Minibinder designs against RpoS

The target is the bacterial RNA polymerase sigma factor RpoS.

Target sequence: MKQSIVKWLFELNAKQREVLARRFGLLGYEAATLEDVGREIGLTRERVRQIQVEGLRRLREILQTQGLNIEALFREEVSICQKGQSQARLAFFLLVHGTC

Starting binder sequence: PSEEAKKSVRELIAESYKKLEDFNLSDDILTEILEDGFAIYVLLILPNPVSEEEFEELRKEARKAIDKLIEERRANQ

All structures here are predicted, and the binding outcomes are computed from them rather than measured.

Design 1. P49V replaces a binder loop proline that only grazes target Arg60. Checked in silico, it looks like a wash. Val49 is just as peripheral. Binder Leu44 picks up target Ile70 but loses its backbone hydrogen bond to Arg60, and binder Ile45 leaves target Phe74, apparently at no net cost. The starting binder remains the parent sequence.

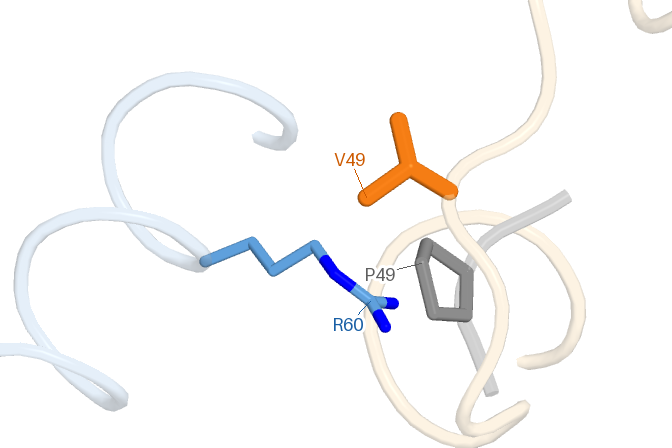
P49V near target Arg60, with the old side chain in gray, the new one in orange and target residues in blue. Dashes in these pictures mark polar contacts in a single prediction; the discussion ignores those that don't recur across predictions.

Design 2. E35D+L44F alters binder helix 2, where Glu35 brushes target Arg45 and Leu44 nestles among target Leu56, Leu59, Arg60 and Phe74. Predicted binding suffers, and the pair is dropped. Asp35 skims target Arg49. Phe44 keeps the leucine's neighbors and adds Ile70, but backbone hydrogen bonds to target Arg60 and Arg57 disappear. The ring may be too bulky, though the shorter acid could also contribute.

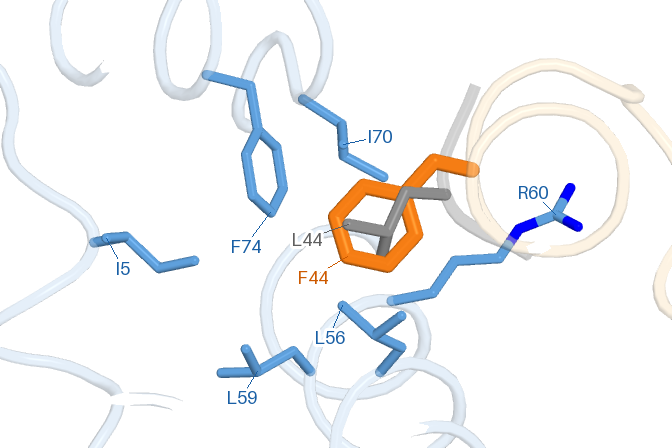
L44F among target Leu56, Leu59, Arg60, Ile70 and Phe74.

Design 3. K19H+E32N+D36W changes binder Lys19, which lies in helix 1 against target Gly98, and Glu32 and Asp36, which both form salt bridges from helix 2 to target Arg23. The predicted effect is much weaker binding. The binder docks differently, with His19 on target Leu73, and Asn32 and Trp36 near target Ile5. Removing both acidic partners of Arg23 plausibly unseats the original arrangement. The parent sequence stays.

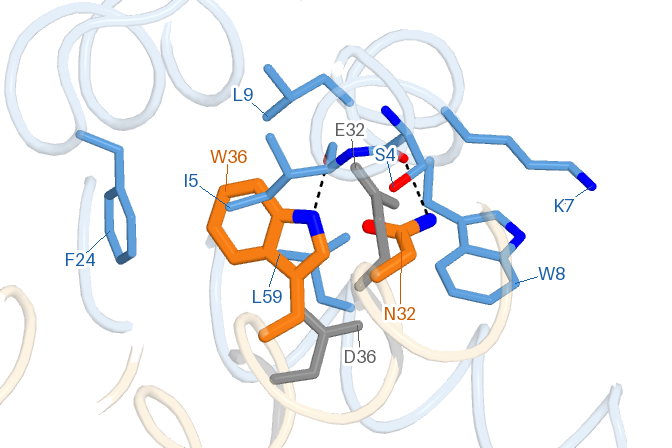
D36W and E32N near target Ile5, Trp8, Leu9 and Phe24, with the old binder laid onto the new pose.

Design 4. L12V+L44K involves binder Leu12, in helix 1 with no lasting hold on the target, and Leu44, in the target's Leu56, Leu59 and Phe74 patch. What this is predicted to produce is far weaker binding, and it is discarded. The binder cannot be placed reliably. Burying a charged lysine among nonpolar residues beside target Arg60 is a likely cause, although L12V is not tested alone.

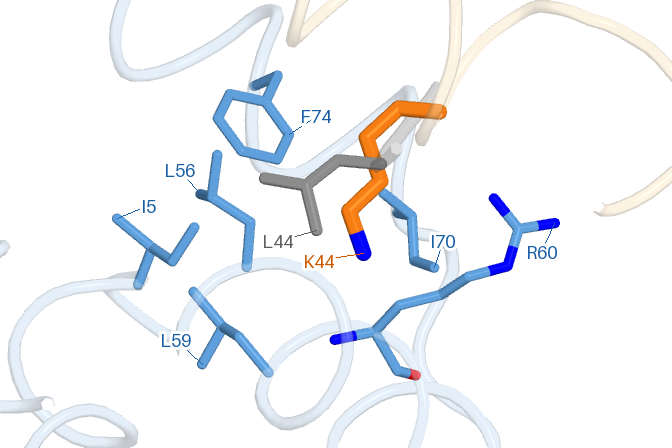
L44K laid onto the earlier design's pose, near target Leu56, Leu59, Arg60 and Phe74.

Design 5. S16V replaces a serine in binder helix 1 that makes no persistent target contact. The sequence containing it is predicted to bind more loosely and is not kept. Val16 and binder Leu12 now meet target Leu95, while binder Leu44 and Ile45 both lose target Phe74. The new contact may draw helix 2 off its seat, but design 1 tolerates some of the same losses, so the explanation is uncertain.

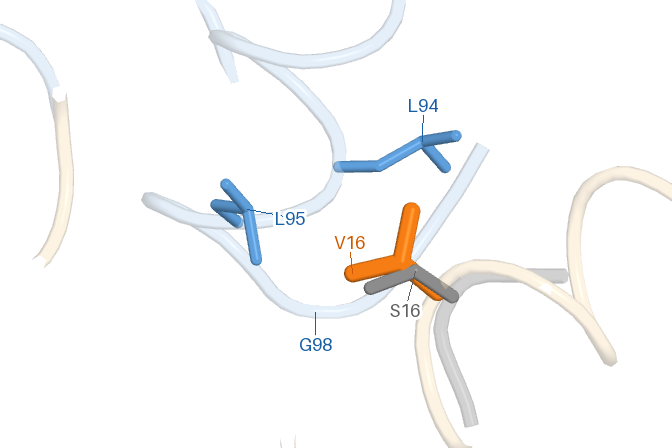
S16V near target Leu94, Leu95 and Gly98.

Design 6. L46I+E52R+E56I changes binder loop residue Leu46, whose backbone hydrogen-bonds to target Arg60, and two acids in helix 3. Glu52 lies marginally against target Arg57, and Glu56 pairs with target Arg49. The model suggests that this leaves predicted affinity far lower than before, with no dependable docking. Losing two acids and adding an arginine probably suits this basic surface poorly. None of the three is retained.

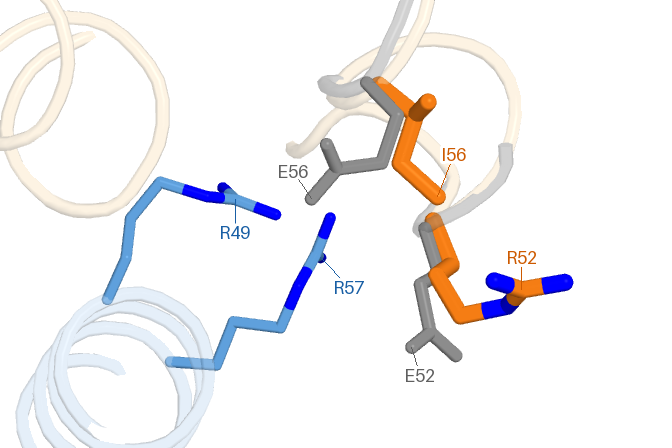
E52R and E56I laid onto the earlier design's pose, near target Arg49 and Arg57.

Design 7. L25V shortens a binder loop residue that has no regular target partner. Checked in silico, it looks about even with the parent sequence, which stays. Val25 finds no regular partner either, so the interface probably has little use for this side chain.

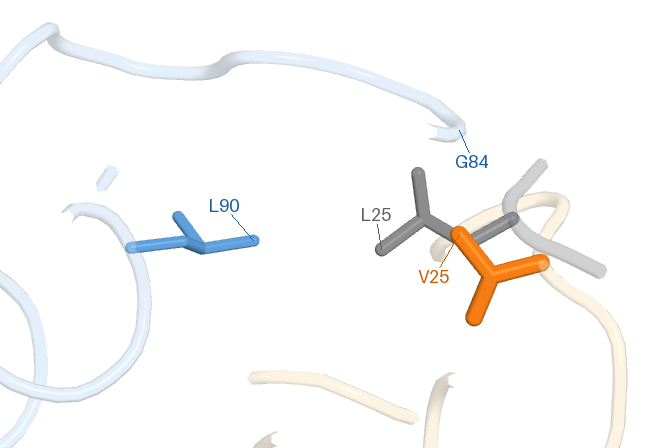
L25V with target Gly84 and Leu90.

Design 8. S16E+A39D places acids at binder Ser16, which has no stable target contact, and Ala39, which sits in helix 2 at the edge of target Leu56. On the matter of this pair, predicted binding improves, and it becomes the parent sequence. Asp39 hydrogen-bonds to target Gln52, Glu16 stays unengaged, and binder Leu44 trades target Leu56 for Ile70. The hydrogen bond and the added negative charge facing an arginine-rich target may both help, but neither mutation is isolated.

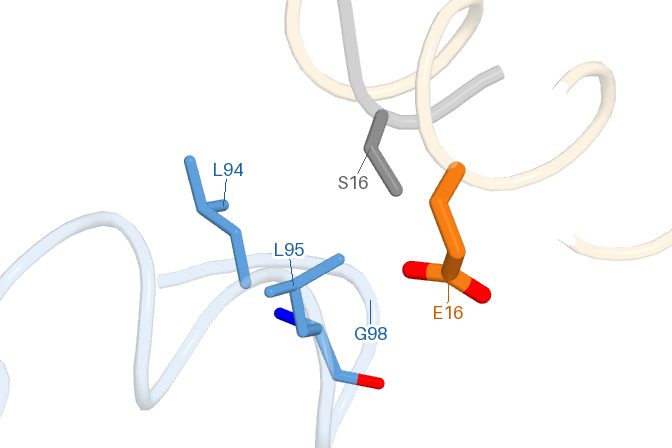
S16E near target Leu94, Leu95 and Gly98.

Design 9. L46R+P47L alters the loop after binder helix 2, where the backbones of Leu46 and Pro47 both hydrogen-bond to target Arg60. The expected effect is that binding gets much weaker, so the parent sequence stands. No trustworthy complex emerges. Arg46 may repel Arg60, and losing proline may loosen the turn that presents those backbone groups.

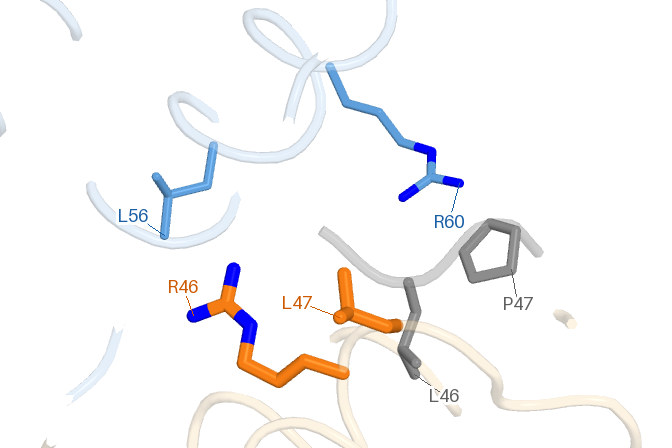
L46R and P47L laid onto the earlier design's pose, near target Leu56 and Arg60.

Design 10. L43N changes a leucine in binder helix 2 that rests against target Val53, Leu56 and Arg57. What it produces is tighter predicted binding, and it is carried forward. Asn43 hydrogen-bonds to Arg57 and keeps the backbone bond to target Arg60. Binder Glu35 and Asp39 gain salt bridges to target Arg45 and Arg49, respectively, although several backbone hydrogen bonds are lost. A small polar side chain seems to suit Arg57 while letting the nearby acids reach their partners.

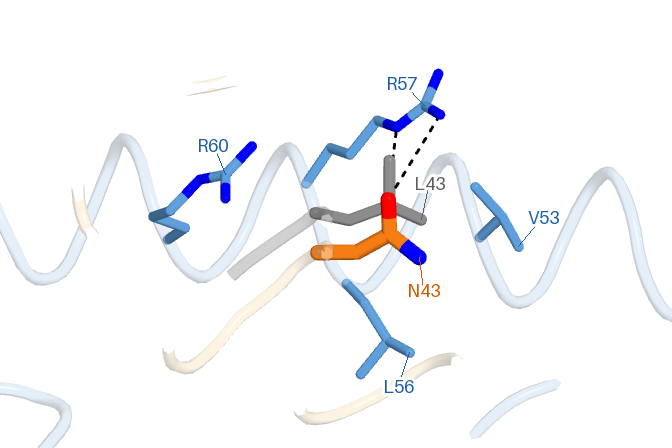
L43N beside target Val53, Leu56, Arg57 and Arg60.

Design 11. I33H+L44V changes binder Ile33, which leans from helix 2 on target Gln87, and Leu44, now among target Leu56, Leu59, Arg60 and Ile70. The sequence containing both is predicted to bind much more loosely and is set aside. His33 only grazes target Arg89. Val44 touches Leu56 and Phe74 but no longer reaches Leu59, and binder Asp39 loses its bond to target Gln52. Valine may underfill the patch, though the histidine could share responsibility.

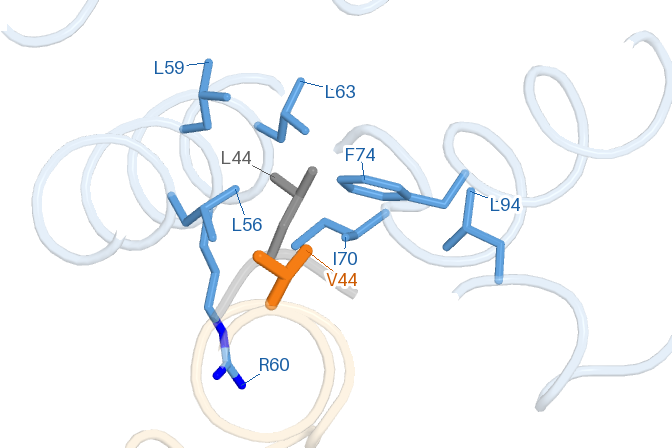
L44V among target Leu56, Leu59, Arg60, Ile70 and Phe74.

Design 12. K19H+F23S+N48P changes binder Lys19 and loop residue Phe23, neither of which holds the target consistently in this parent sequence, and loop residue Asn48, at the fringe of target Arg60. The model suggests that computed affinity ends up higher than before, and all three are kept. The binder settles into a shifted position. His19 hydrogen-bonds to target Gln87, and binder Glu16 now bonds to target Ser86 and the backbones of Gln87 and Ala88. Ser23 remains unengaged and Pro48 peripheral. This polar network may explain the gain, but no single mutation can be credited.

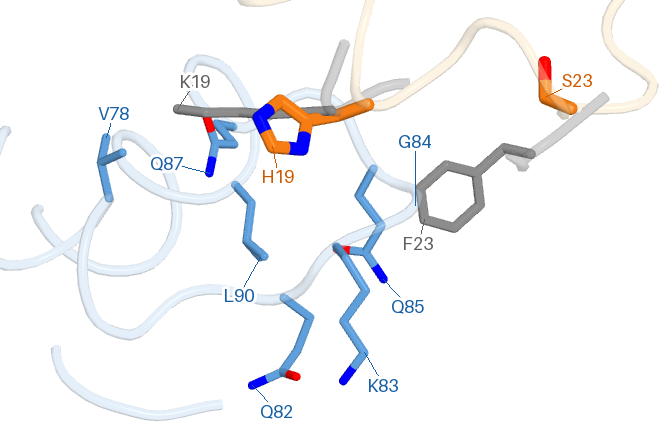
K19H and F23S near target Lys83, Gly84, Gln85, Gln87 and Leu90.

Design 13. E16G+N43Q+P48D changes binder Glu16, bonded to target Ser86 through Ala88, Asn43, bonded to target Arg57, and Pro48, just within reach of target Arg60. Checked in silico, it looks like a major downgrade and is not adopted. Gln43 still bonds to Arg57, and the Asp48 backbone bonds to Arg60. However, the binder moves, Gly16 only skims target Leu95, and binder His19 leaves target Gln87. Loss of the helix 1 network is a plausible cause, perhaps compounded by glycine's poor helix propensity.

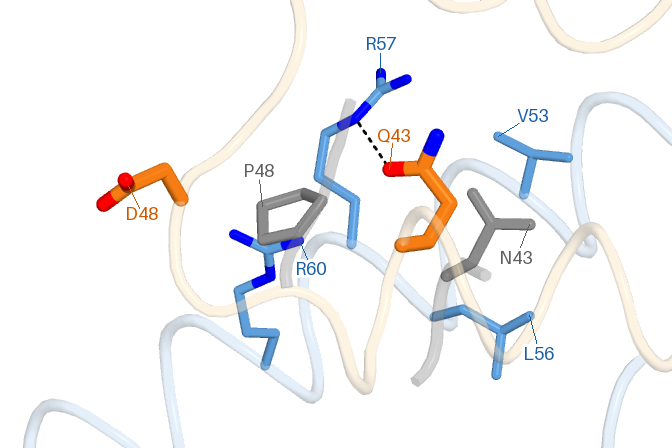
N43Q and P48D near target Val53, Leu56, Arg57 and Arg60.

Design 14. D39E+R59W changes binder Asp39, paired with target Arg49 and Gln52, and Arg59 in binder helix 3, which forms a salt bridge to target Glu46 while lying against the like-charged Arg49. Predicted binding suffers badly, and the parent sequence is unchanged. Glu39 keeps both partners, but Trp59 makes no lasting contact, and binder Glu35 loses its salt bridge to Arg49. The missing charge pairs probably outweigh any relief from repulsion.

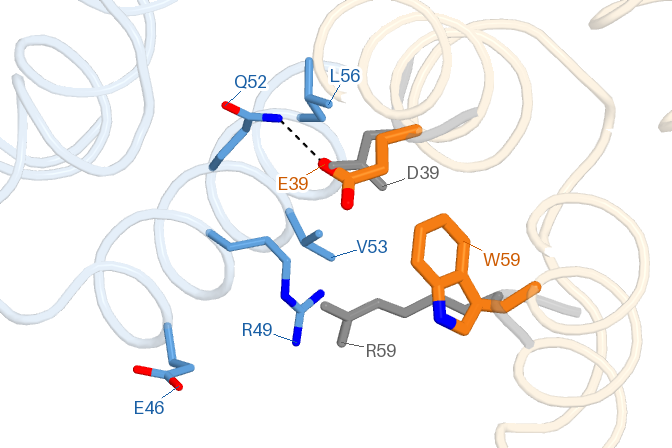
D39E and R59W near target Glu46, Arg49, Gln52 and Val53.

Design 15. E32Y+R59Y replaces binder Glu32, which bridges target Arg23 and Arg45 and bonds to the Leu34 backbone, and binder Arg59, the partner of target Glu46. The computed effect is far weaker binding, so neither is kept. Tyr32 touches only target Thr33, and Tyr59 rests on target Arg49. Neutral rings cannot replace the salt bridges, which fits the losses in designs 3 and 14.

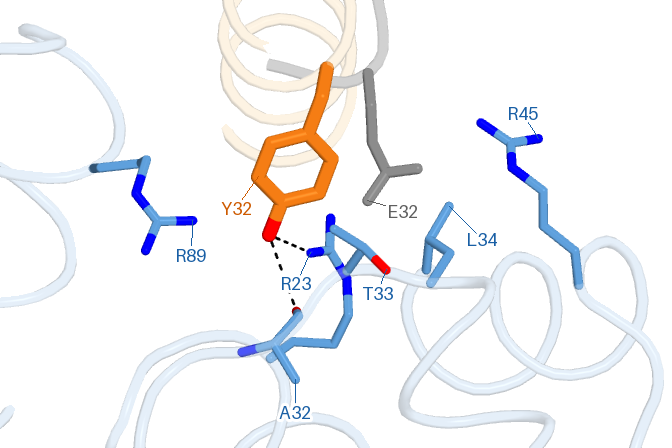
E32Y near target Arg23, Thr33, Leu34 and Arg45.

Design 16. E16S+I40E+L44N changes binder Glu16, with its bonds to target Ser86 through Ala88, and two nonpolar residues of helix 2. Ile40 sits among target Phe24, Phe74 and Phe92, and Leu44 against target Leu56, Leu59 and Phe92. What this produces, as modelled, is much weaker binding, with no credible placement, and it is dropped. Polar groups are probably costly to bury here, and serine may be too short to sustain the glutamate's network.

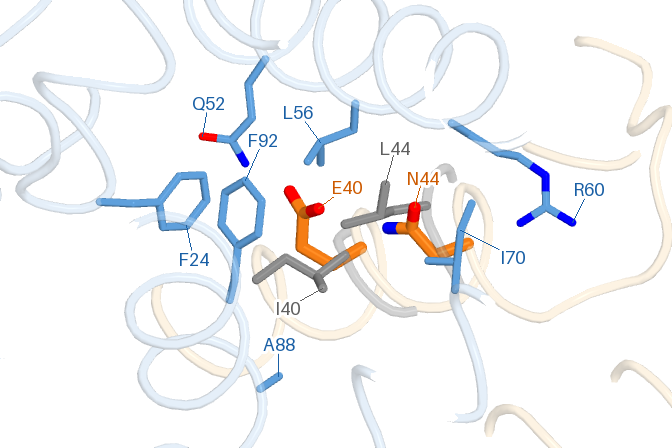
I40E and L44N laid onto the earlier design's pose, near target Phe24, Leu56, Arg60 and Phe92.

The best overall is design 12, which carries S16E+K19H+F23S+A39D+L43N+N48P and is predicted to bind far better than the starting binder, with a confidently modelled interface.

Final binder sequence: PSEEAKKSVRELIAEEYKHLEDSNLSDDILTEILEDGFDIYVNLILPPPVSEEEFEELRKEARKAIDKLIEERRANQ

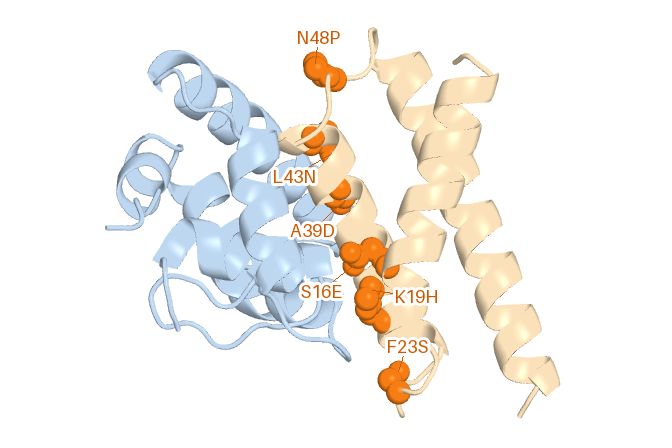
The final complex, with the target in pale blue, the binder in pale orange and side chains that differ from the start as orange spheres.

The predictions favor a binder whose helix 2 offers a nonpolar center flanked by polar groups. Binder Ile40 and Leu44 cover the target patch of Phe24, Leu56, Leu59, Phe74 and Phe92. Leucine appears to fit position 44 best, though every alternative comes with other mutations. Acids at binder positions 32, 35, 36 and 39 engage target Arg23, Arg45, Arg49 and Arg89, and asparagine at 43 is preferred to leucine beside target Arg57.

Around that center, the predictions favor binder Glu16 and His19 as hydrogen-bond partners for target Ser86 through Ala88, binder Arg59 opposite target Glu46, and a loop after helix 2 that presents its backbone to target Arg60. Binder positions 25 and 49 tolerate valine without gain. The changes to avoid, on these predictions, are polar residues at binder positions 40 and 44, aromatic rings in place of salt bridges, and added positive charge facing the target's arginines.